# Reviewing minibinder variants against a bacterial 8-oxo-dGTP diphosphatase

This site on a bacterial 8-oxo-dGTP diphosphatase presents three kinds of chemistry side by side: an exposed strand edge with backbone groups free to pair, a nonpolar patch on a neighbouring helix, and acidic side chains that are costly to bury without a partner. A binder has to accommodate them all on one face.

Target sequence: MIDVTCAVIVQDSKVFICRRNPEKSLGGFWEFPGGKVEAGESYRECLARELKEELGMEVVVKQHILSVEHEYSDISVKLIAFECDVLTFHGPMNDHDLCDWRSVEDLHKLKLAPADIPIVEALSDRLLLG

Starting minibinder, 77 residues: QSKNKEYLTEVELEDEKGPFRVAAKTESPPTVRLVRYGDGKYYIYFRYLDKNGELAYITREIPSDPTILSVRTTRIQ

This is the structural model for those sequences.
């Protein structure tokens, strides 16, 4: 089982979401950006590193939101989601061909990576509470 | 050792080929949902609280068009 971190970034009631390059695994699927945890780093260190590498984005990594254990056909993934605030965002985008800010309602309309779908459900619950 | 997984949930489903089962071990009794997403595939969600009281999911792709027949959760000794 592989540990993967991802970022949930909310600004002005919109959620940051990215579409994977069509040439990559799960190409054309939308996901919360992040990456695989490497040896010797914490989840928070991994997420900060991956966002800088993939998007040229610097963040404050905030609270843990949830985890998802998802079984793909050939591997299982544990997705660990953190709330983040963006400090800077310069690009380039190395692993994604699009990024966008979408309302939670609009996220339900996207072709999301299967492991990321529960994050949208959790965001919907939080919006209903507040 | 699986010291954090204390509940077994078995979901009985049925598709055009007949009944079958999916199971997951979780740290608390889960809520089970069957959902279909924009890719046209079905997924079964086990939504639960982990030992830290934090939200967790186990998700499984179902390669057919099933209906849930029953859900049973038992505590593992």
């Amino acid at each position: 089982m592989i540990d993967v971190t991802c970022a949930v970034i909310v600004q002005d009631s919109k959620v940051f979401i990215c579409r994977r390059n069509p040439e990559k695994s799960l190409g054309g699927f939308w996901e919360f950006p992040g990456g695989k945890v490497e040896a010797g780093e914490s989840y928070r260190e991994c997420l900060a590193r991956e966002l800088k590498e993939e998007l040229g984005m610097e963040v404050v990594v905030k609270q843990h939101i949830l985890s998802v254990e998802h079984e793909y056909s050939d591997i299982s993934v544990k997705l660990i989601a953190f709330e983040c605030d963006v400090l800077t965002f310069h690009g380039p985008m190395n692993d994604h061909d699009l990024c966008d800010w979408r309302s939670v309602e609009d996220l339900h309309k996207l072709k999301l990576a299967p492991a990321d779908i529960p994050i949208v459900e959790a965001l919907s619950d939080r919006l209903l509470l507040g | 050792q699986s010291k954090n997984k204390e509940y077994l949930t078995e979901v009985e489903l049925e598709d055009e080929k007949g009944p079958f089962r999916v199971a997951a071990k979780t740290e608390s009794p889960p809520t089970v949902r069957l959902v279909r997403y924009g890719d046209g595939k079905y997924y079964i969600y086990f939504r639960y609280l982990d030992k830290n009281g934090e939200l967790a999911y186990i998700t499984r792709e179902i390669p057919s068009d099933p209906t849930i027949l029953s859900v049973r959760t038992t505590r593992i000794q």

The structures and binding effects described here, however plausible, are predictions and have not been measured.

In the starting model, the binder's fifth strand pairs with target Ser67 and Glu69, while its third and fourth strands face the target helix that carries Ile117, Pro118, Glu121 and Asp125. Each variant is made from and compared with the parent, the best design up to that point.

## Tyr57→Phe/Thr59→Arg

Both binder residues take part in the strand pairing. Tyr57 also lies against target Val68, Pro118 and Glu121 and hydrogen-bonds to Glu121, while Thr59 hydrogen-bonds to target His70. Predicted affinity falls sharply, and the complex cannot be modelled reliably. The lost tyrosine hydroxyl or crowding by arginine could be responsible.

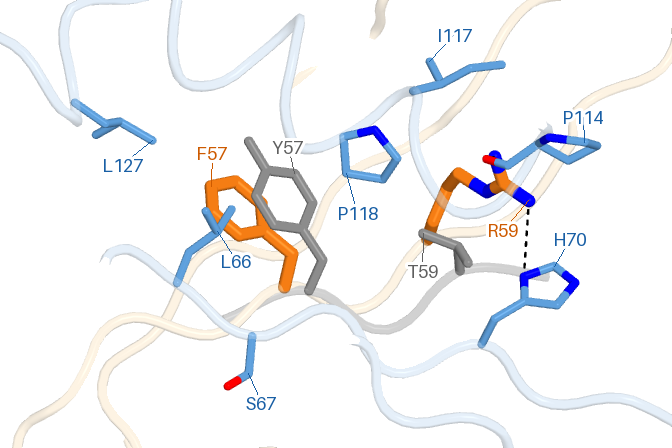
Tyr57→Phe/Thr59→Arg is shown with old side chains in gray, new ones in orange, and target residues, including His70 and Pro118, in blue. Here and below, any dashes link polar atoms that lie close in one sampled model; the text follows the consensus of the predictions, so the two can differ.

## Ala56→Ser/Ile58→Lys

On the binder's pairing strand, Ala56 grazes target Ser67 and Ile58 grazes target Glu69. The variant underperforms in silico. Ser56 remains a marginal contact, and Lys58 leans on Glu69 without forming a salt bridge. These contacts do not explain the decline.

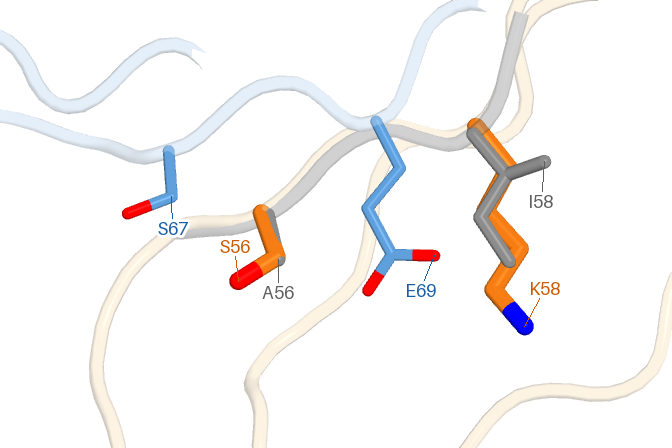
Ala56→Ser/Ile58→Lys appears beside target Ser67 and Glu69.

## Tyr45→Arg/Tyr57→Asn

Binder Tyr45 covers target Ile117 and Pro118, and Tyr57 spans the target's strand and helix. This variant is expected to be a much weaker binder, and its placement is uncertain. Replacing both rings with strongly polar groups probably leaves the nonpolar patch poorly covered.

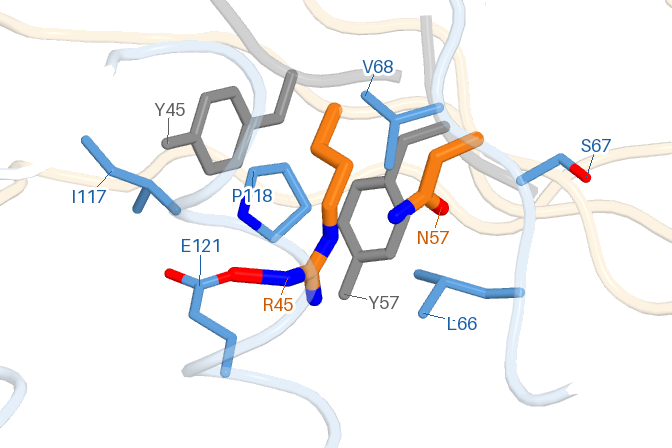
Tyr45→Arg/Tyr57→Asn is drawn with target Val68, Ile117, Pro118 and Glu121.

## Tyr43→Trp/Ala56→Ser

Binder Tyr43 rests against target His70 and Pro114, while Ala56 only brushes target Ser67. The pair is predicted to be harmful, and no dependable binding mode emerges. The larger indole may fit badly, but Ala56→Ser also appears in an earlier unfavorable pair and could contribute.

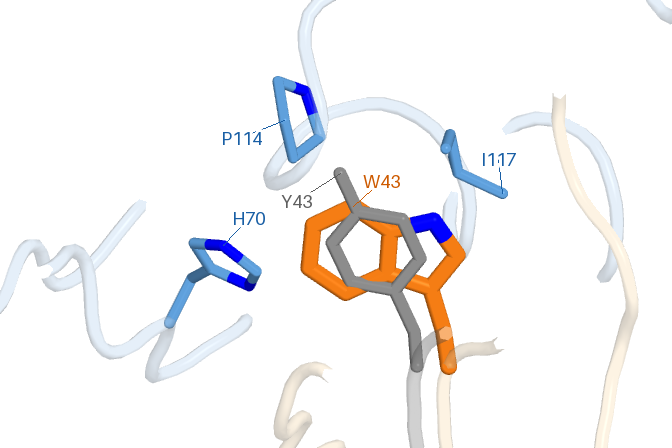
Tyr43→Trp is shown near target His70, Pro114 and Ile117.

## Leu55→Lys/Ile58→Ser

Binder Leu55 contacts target Leu66 and pairs with the backbone of Ser67, whereas Ile58 hardly reaches target Glu69. Predicted affinity falls steeply, leaving no trustworthy model of the complex. A charge beside Leu66 may be costly, and serine supports a strand less well than isoleucine does.

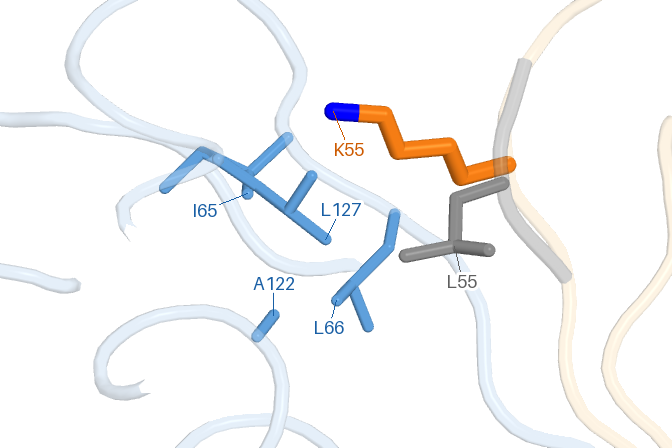
Leu55→Lys appears with target Ile65, Leu66, Ala122 and Leu127.

## Tyr57→Arg/Ile58→Arg

Binder Tyr57 sits among target Val68, Pro118 and Glu121, and its neighbour Ile58 makes little contact. The variant underperforms badly in silico and cannot be placed with confidence. Every pair that replaces Tyr57 carries a large penalty, which suggests that this tyrosine matters, although none isolates it.

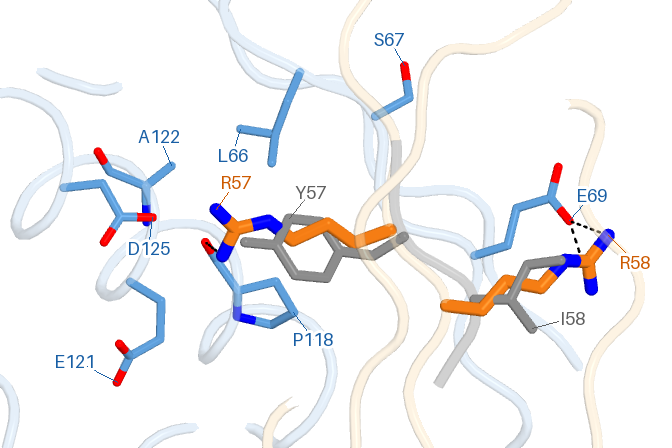
Tyr57→Arg/Ile58→Arg is drawn with target Glu69, Pro118, Glu121 and Asp125.

## Lys5→Glu/Leu49→Glu

Lys5, in a binder loop, forms a salt bridge with target Glu69, while Leu49 on the fourth strand has no lasting target contact. The edits are predicted to be harmless but bring no gain, so the parent stays. Neither glutamate engages the target, and binder Tyr57 picks up a contact with target Leu66. The salt bridge seems dispensable, as ion pairs exposed to water often are.

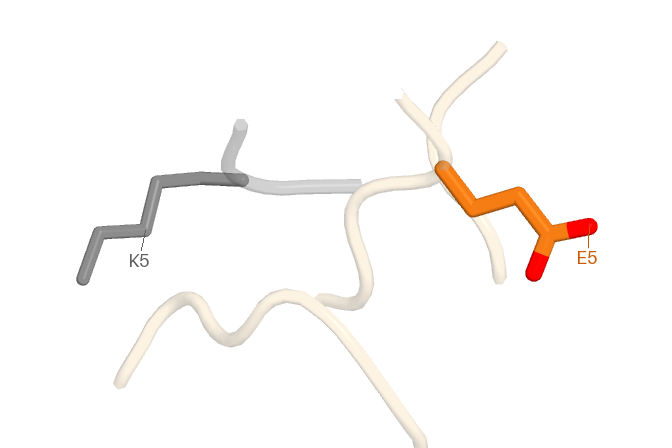
Lys5→Glu is shown with the old binder laid onto the new pose and no target residue close enough to draw.

## Tyr37→Asn/Thr59→Ser

Tyr37, on the binder's third strand, touches target Ile117. Binder Thr59 bonds to the backbone of target Glu69 and to His70. Predicted affinity rises, and this variant becomes the parent.

Asn37 keeps the Ile117 contact and adds a hydrogen bond to the backbone of target Leu112, while Ser59 preserves threonine's bonds. Binder Asp39 now meets target Lys111, and binder Tyr43 reaches Ile117. A compact amide plausibly lets this part of the binder settle against the target loop, though the serine may share the credit.

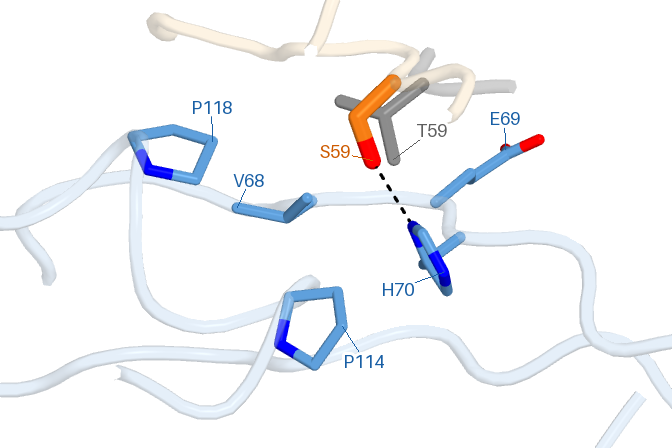
Thr59→Ser appears beside target Val68, Glu69 and His70.

## Arg33→Phe/Asn37→Met

Binder Arg33 forms a salt bridge with target Glu121, and Asn37 bonds to the target backbone at Leu112 while touching Ile117. The combination is predicted to be very harmful, with no reliable bound arrangement. Neither nonpolar replacement can reproduce those polar interactions, a likely source of the loss.

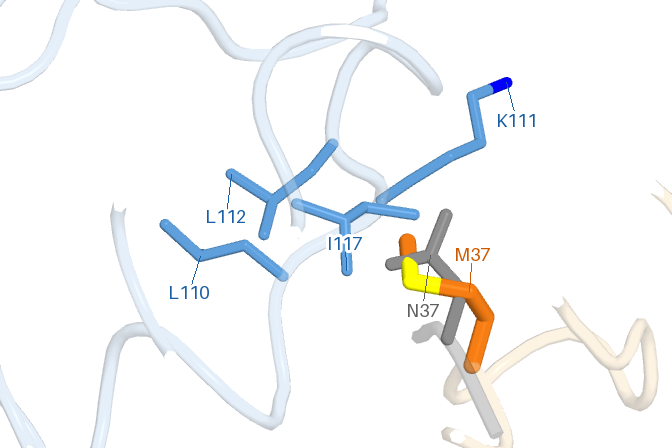
Asn37→Met is shown near target Lys111, Leu112 and Ile117, with the variant laid onto the parent's pose.

## Asp39→Glu/Ala56→Leu

Binder loop residue Asp39 touches target Lys111, and Ala56 skims target Ser67. The variant is expected to be a weaker binder. Glu39 reaches target Phe29 as well as Lys111, and Leu56 presses against Ser67, but binder Asn37 loses its bond to target Leu112. The added contacts may not repay the loss of that hydrogen bond.

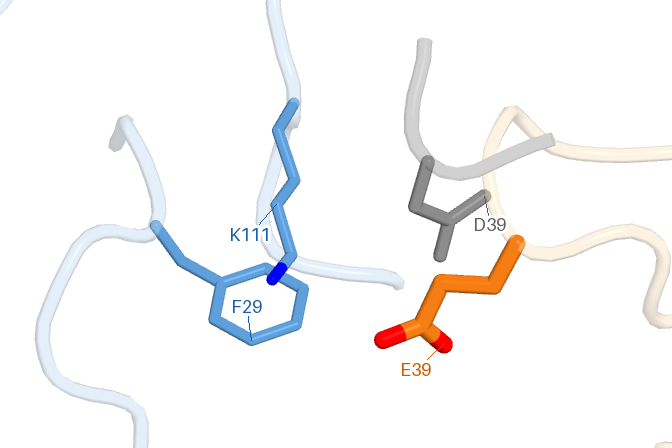
Asp39→Glu is drawn with target Phe29 and Lys111.

## Tyr43→Arg/Arg47→Leu

On the binder's fourth strand, Tyr43 covers target Pro114 and Ile117, and Arg47 forms a salt bridge with target Asp125. Predicted affinity falls a long way, and the binding mode is unresolved. The edits put a charge opposite nonpolar residues and a hydrocarbon opposite an acid, so either mismatch could be the cause.

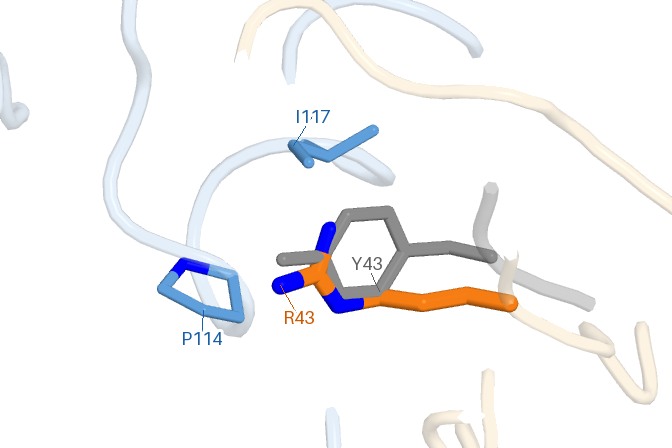
Tyr43→Arg appears beside target Pro114 and Ile117.

## Pro19→Gly/Tyr45→Leu

Pro19, on the binder's second strand, makes no persistent target contact, while Tyr45 lies over target Ile117 and Pro118. The variant outperforms the parent by a wide margin in silico, and both edits carry forward.

Leu45 contacts target Pro118 and Glu121, and Gly19 stays out of the interface. Binder Arg33 gains a salt bridge with target Asp125, while binder Val35 and Asn37 settle against target Glu121 and Leu112, respectively. The smaller leucine probably lets the sheet fit the helix more closely while still covering nonpolar surface.

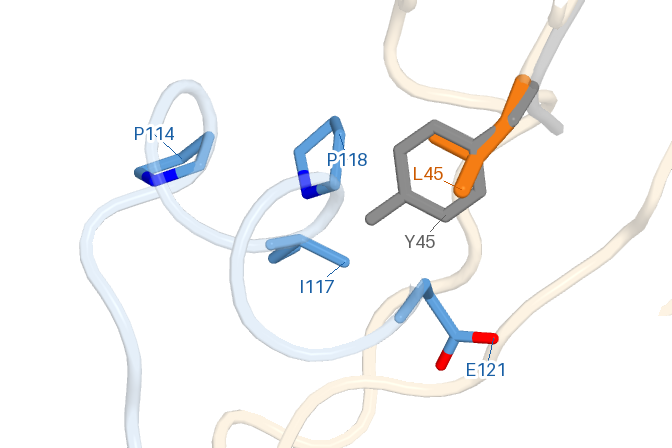
Tyr45→Leu is shown with target Pro114, Ile117, Pro118 and Glu121.

## Tyr42→Leu/Pro66→Ala

Neither Tyr42 on the binder's fourth strand nor Pro66 in a binder loop consistently touches the target. The pair is predicted to be helpful and gives the next parent. The new residues also stay off the target, although binder Asn37 gains contact with target Lys111 and binder Asp39 loses one with target Phe29. An indirect effect through the fold is possible, but the contacts offer no clear explanation.

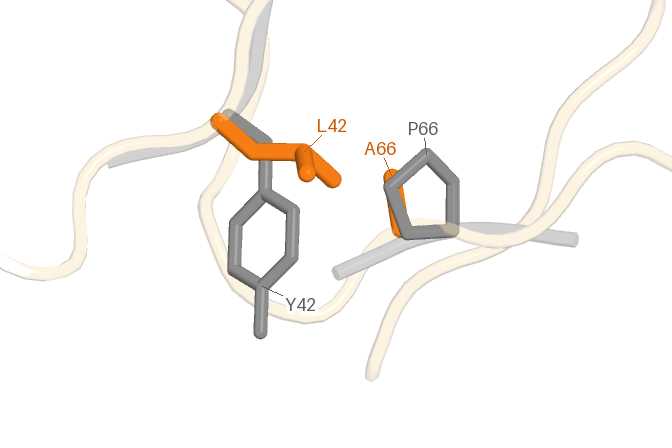
Tyr42→Leu/Pro66→Ala is shown with no target residue near enough to draw.

## Lys3→Glu/Leu45→Tyr

Binder Lys3 sits in a loop without a regular target partner, and Leu45 meets target Pro118 and Glu121. Predicted affinity falls. The restored Tyr45 covers target Ile117 and Pro118 and bonds to the backbone of Pro114, and binder Tyr57 regains its bond to Glu121. However, binder Arg33, Val35 and Asn37 lose their respective contacts with target Asp125, Glu121 and Lys111. This reversal supports the inference that leucine at 45 improves the surrounding fit, even though tyrosine brings hydrogen bonds.

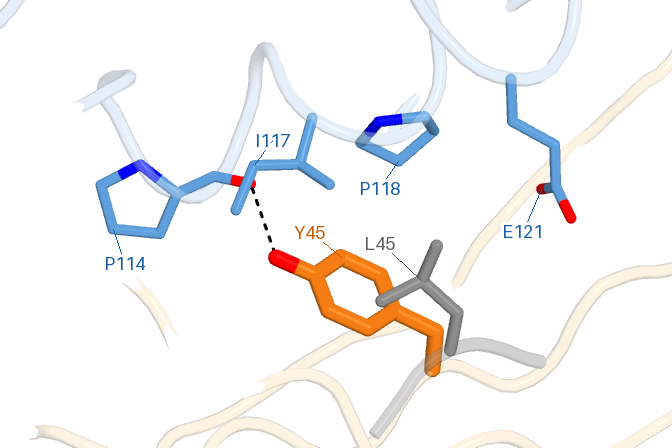
Leu45→Tyr is drawn with target Pro114, Ile117, Pro118 and Glu121.

## Val35→Ile/Asn37→Tyr

Binder Val35 touches target Ile117 and Glu121, while Asn37 nestles among target Lys111, Leu112 and Ile117. The variant underperforms in silico. Ile35 keeps only Glu121. Tyr37 reaches target His108 and Val120 and bonds to Glu121, but gives up the Leu112 backbone bond. Binder Gly38 also loses its backbone bond to target Leu110, and binder Asp39 leaves Lys111, suggesting that the added bulk displaces the binder loop.

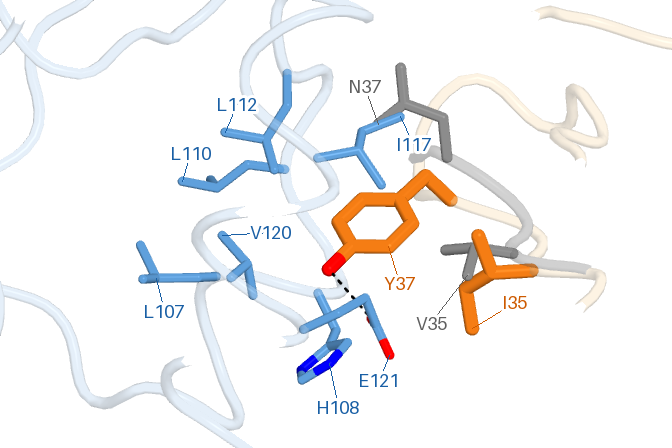
Val35→Ile/Asn37→Tyr appears with target His108, Leu112, Ile117, Val120 and Glu121.

## Asn37→Asp/Ser59→Thr

Binder Asn37 bonds to the backbone of target Leu112, and Ser59 bonds to target Glu69, His70 and Glu71. This variant is expected to be a far weaker binder. Thr59 retains serine's bonds, but Asp37 is left just brushing target Ile117, and the bond from binder Gly38 to target Leu110 disappears. Aspartate is the likelier cause, since its charged side chain cannot donate a hydrogen bond as the amide does.

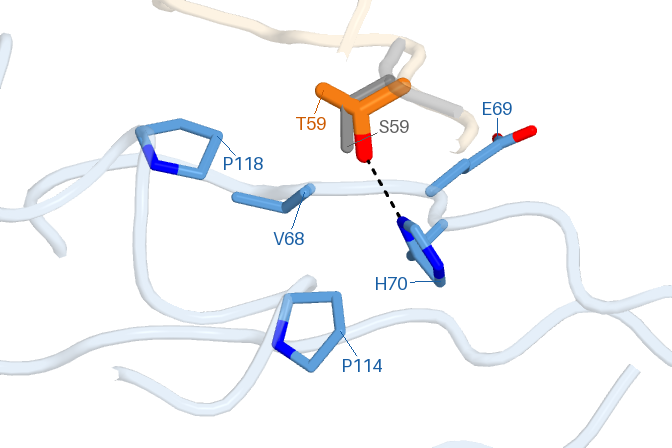
Ser59→Thr is shown beside target Val68, Glu69 and His70.

## Leu55→Ser/Ile58→Arg

Binder Leu55 lies against target Leu66 and Leu127, while Ile58 lightly touches target Glu69 and Glu71. Predicted affinity is essentially unchanged, and the parent is retained. Ser55 loses the nonpolar contacts but keeps its backbone pairing with target Ser67, and Arg58 forms a salt bridge with Glu69. Gain and loss may cancel, or both may be small.

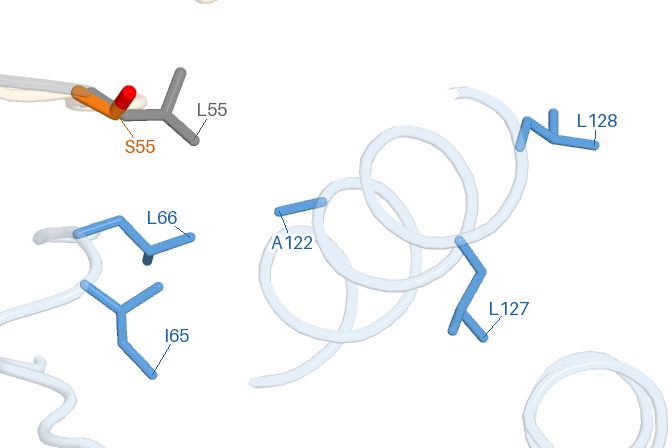
Leu55→Ser is drawn with target Leu66, Ala122 and Leu127.

## Asn37→Phe/Arg60→Tyr

Binder Asn37 holds the target loop at Leu112, and Arg60 forms a salt bridge with target Glu71. Together the edits are predicted to be severely harmful. Phe37 contacts target His108, Leu112, Ile117 and Val120 without the backbone bond, and Tyr60 touches Glu71 without pairing charges. Aromatic contact apparently fails to replace these polar interactions.

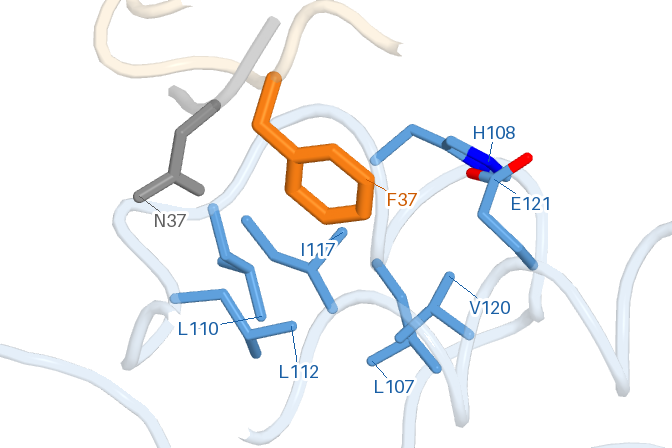
Asn37→Phe appears among target His108, Leu112, Ile117 and Val120.

## Asn37→His/Arg47→Asp

Binder Asn37 bonds to target Leu112, while Arg47 pairs with target Asp125 and touches Leu127. Predicted affinity falls heavily. His37 preserves asparagine's contacts, including the hydrogen bond, but Asp47 disengages. Repulsion from Asp125 is a plausible cause. Histidine may also contribute, because binder Gly38 and Asp39 lose hold of target Leu110 and Lys111.

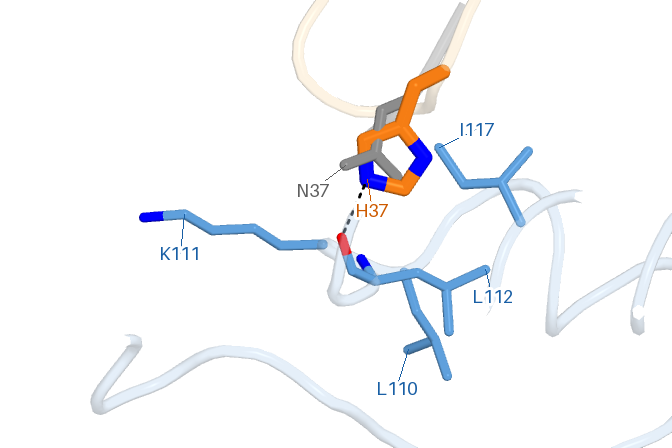
Asn37→His is shown with target Leu110, Lys111, Leu112 and Ile117.

## Pro19→Gly/Tyr37→Asn/Tyr42→Leu/Tyr45→Leu/Thr59→Ser/Pro66→Ala

The best design of the series carries these six edits. It is expected to be a much stronger binder than the start, and its interface is modelled with confidence.

Final sequence: QSKNKEYLTEVELEDEKGGFRVAAKTESPPTVRLVRNGDGKLYILFRYLDKNGELAYISREIPSDATILSVRTTRIQ

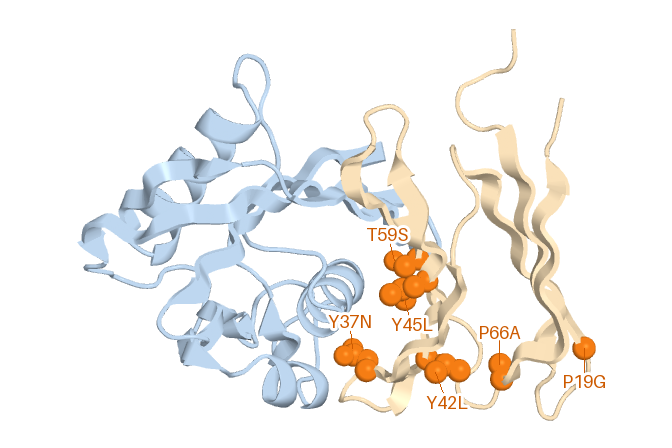
The whole final complex is shown with the target in pale blue, the binder in pale orange, and side chains that differ from the start as orange spheres.

## What this target wants from a binder

The predictions favor a strand that pairs with target Ser67, Glu69 and Glu71 through the backbone of binder positions 55, 57 and 59. Tyrosine is preferred at 57, over target Val68 and Pro118, with a small hydroxyl side chain at 59 for target His70. Against the helix, they favor binder Tyr43 and the compact nonpolar side chains of Val35 and Leu45.

At binder position 37, the preference is for asparagine, which bonds to the backbone of target Leu112 and leaves binder Gly38 able to pair with target Leu110. Arginines at binder positions 33, 47 and 60 complement target Glu121, Asp125 and Glu71, whereas the salt bridge from binder Lys5 appears optional.

The predictions argue against bulky or acidic residues at 37, tyrosine in place of leucine at 45, charges over the nonpolar patch, and removal of those arginines. Extra contacts tend not to help when they disturb their neighbours. Because every variant combines two edits, each preference for a single position remains an inference.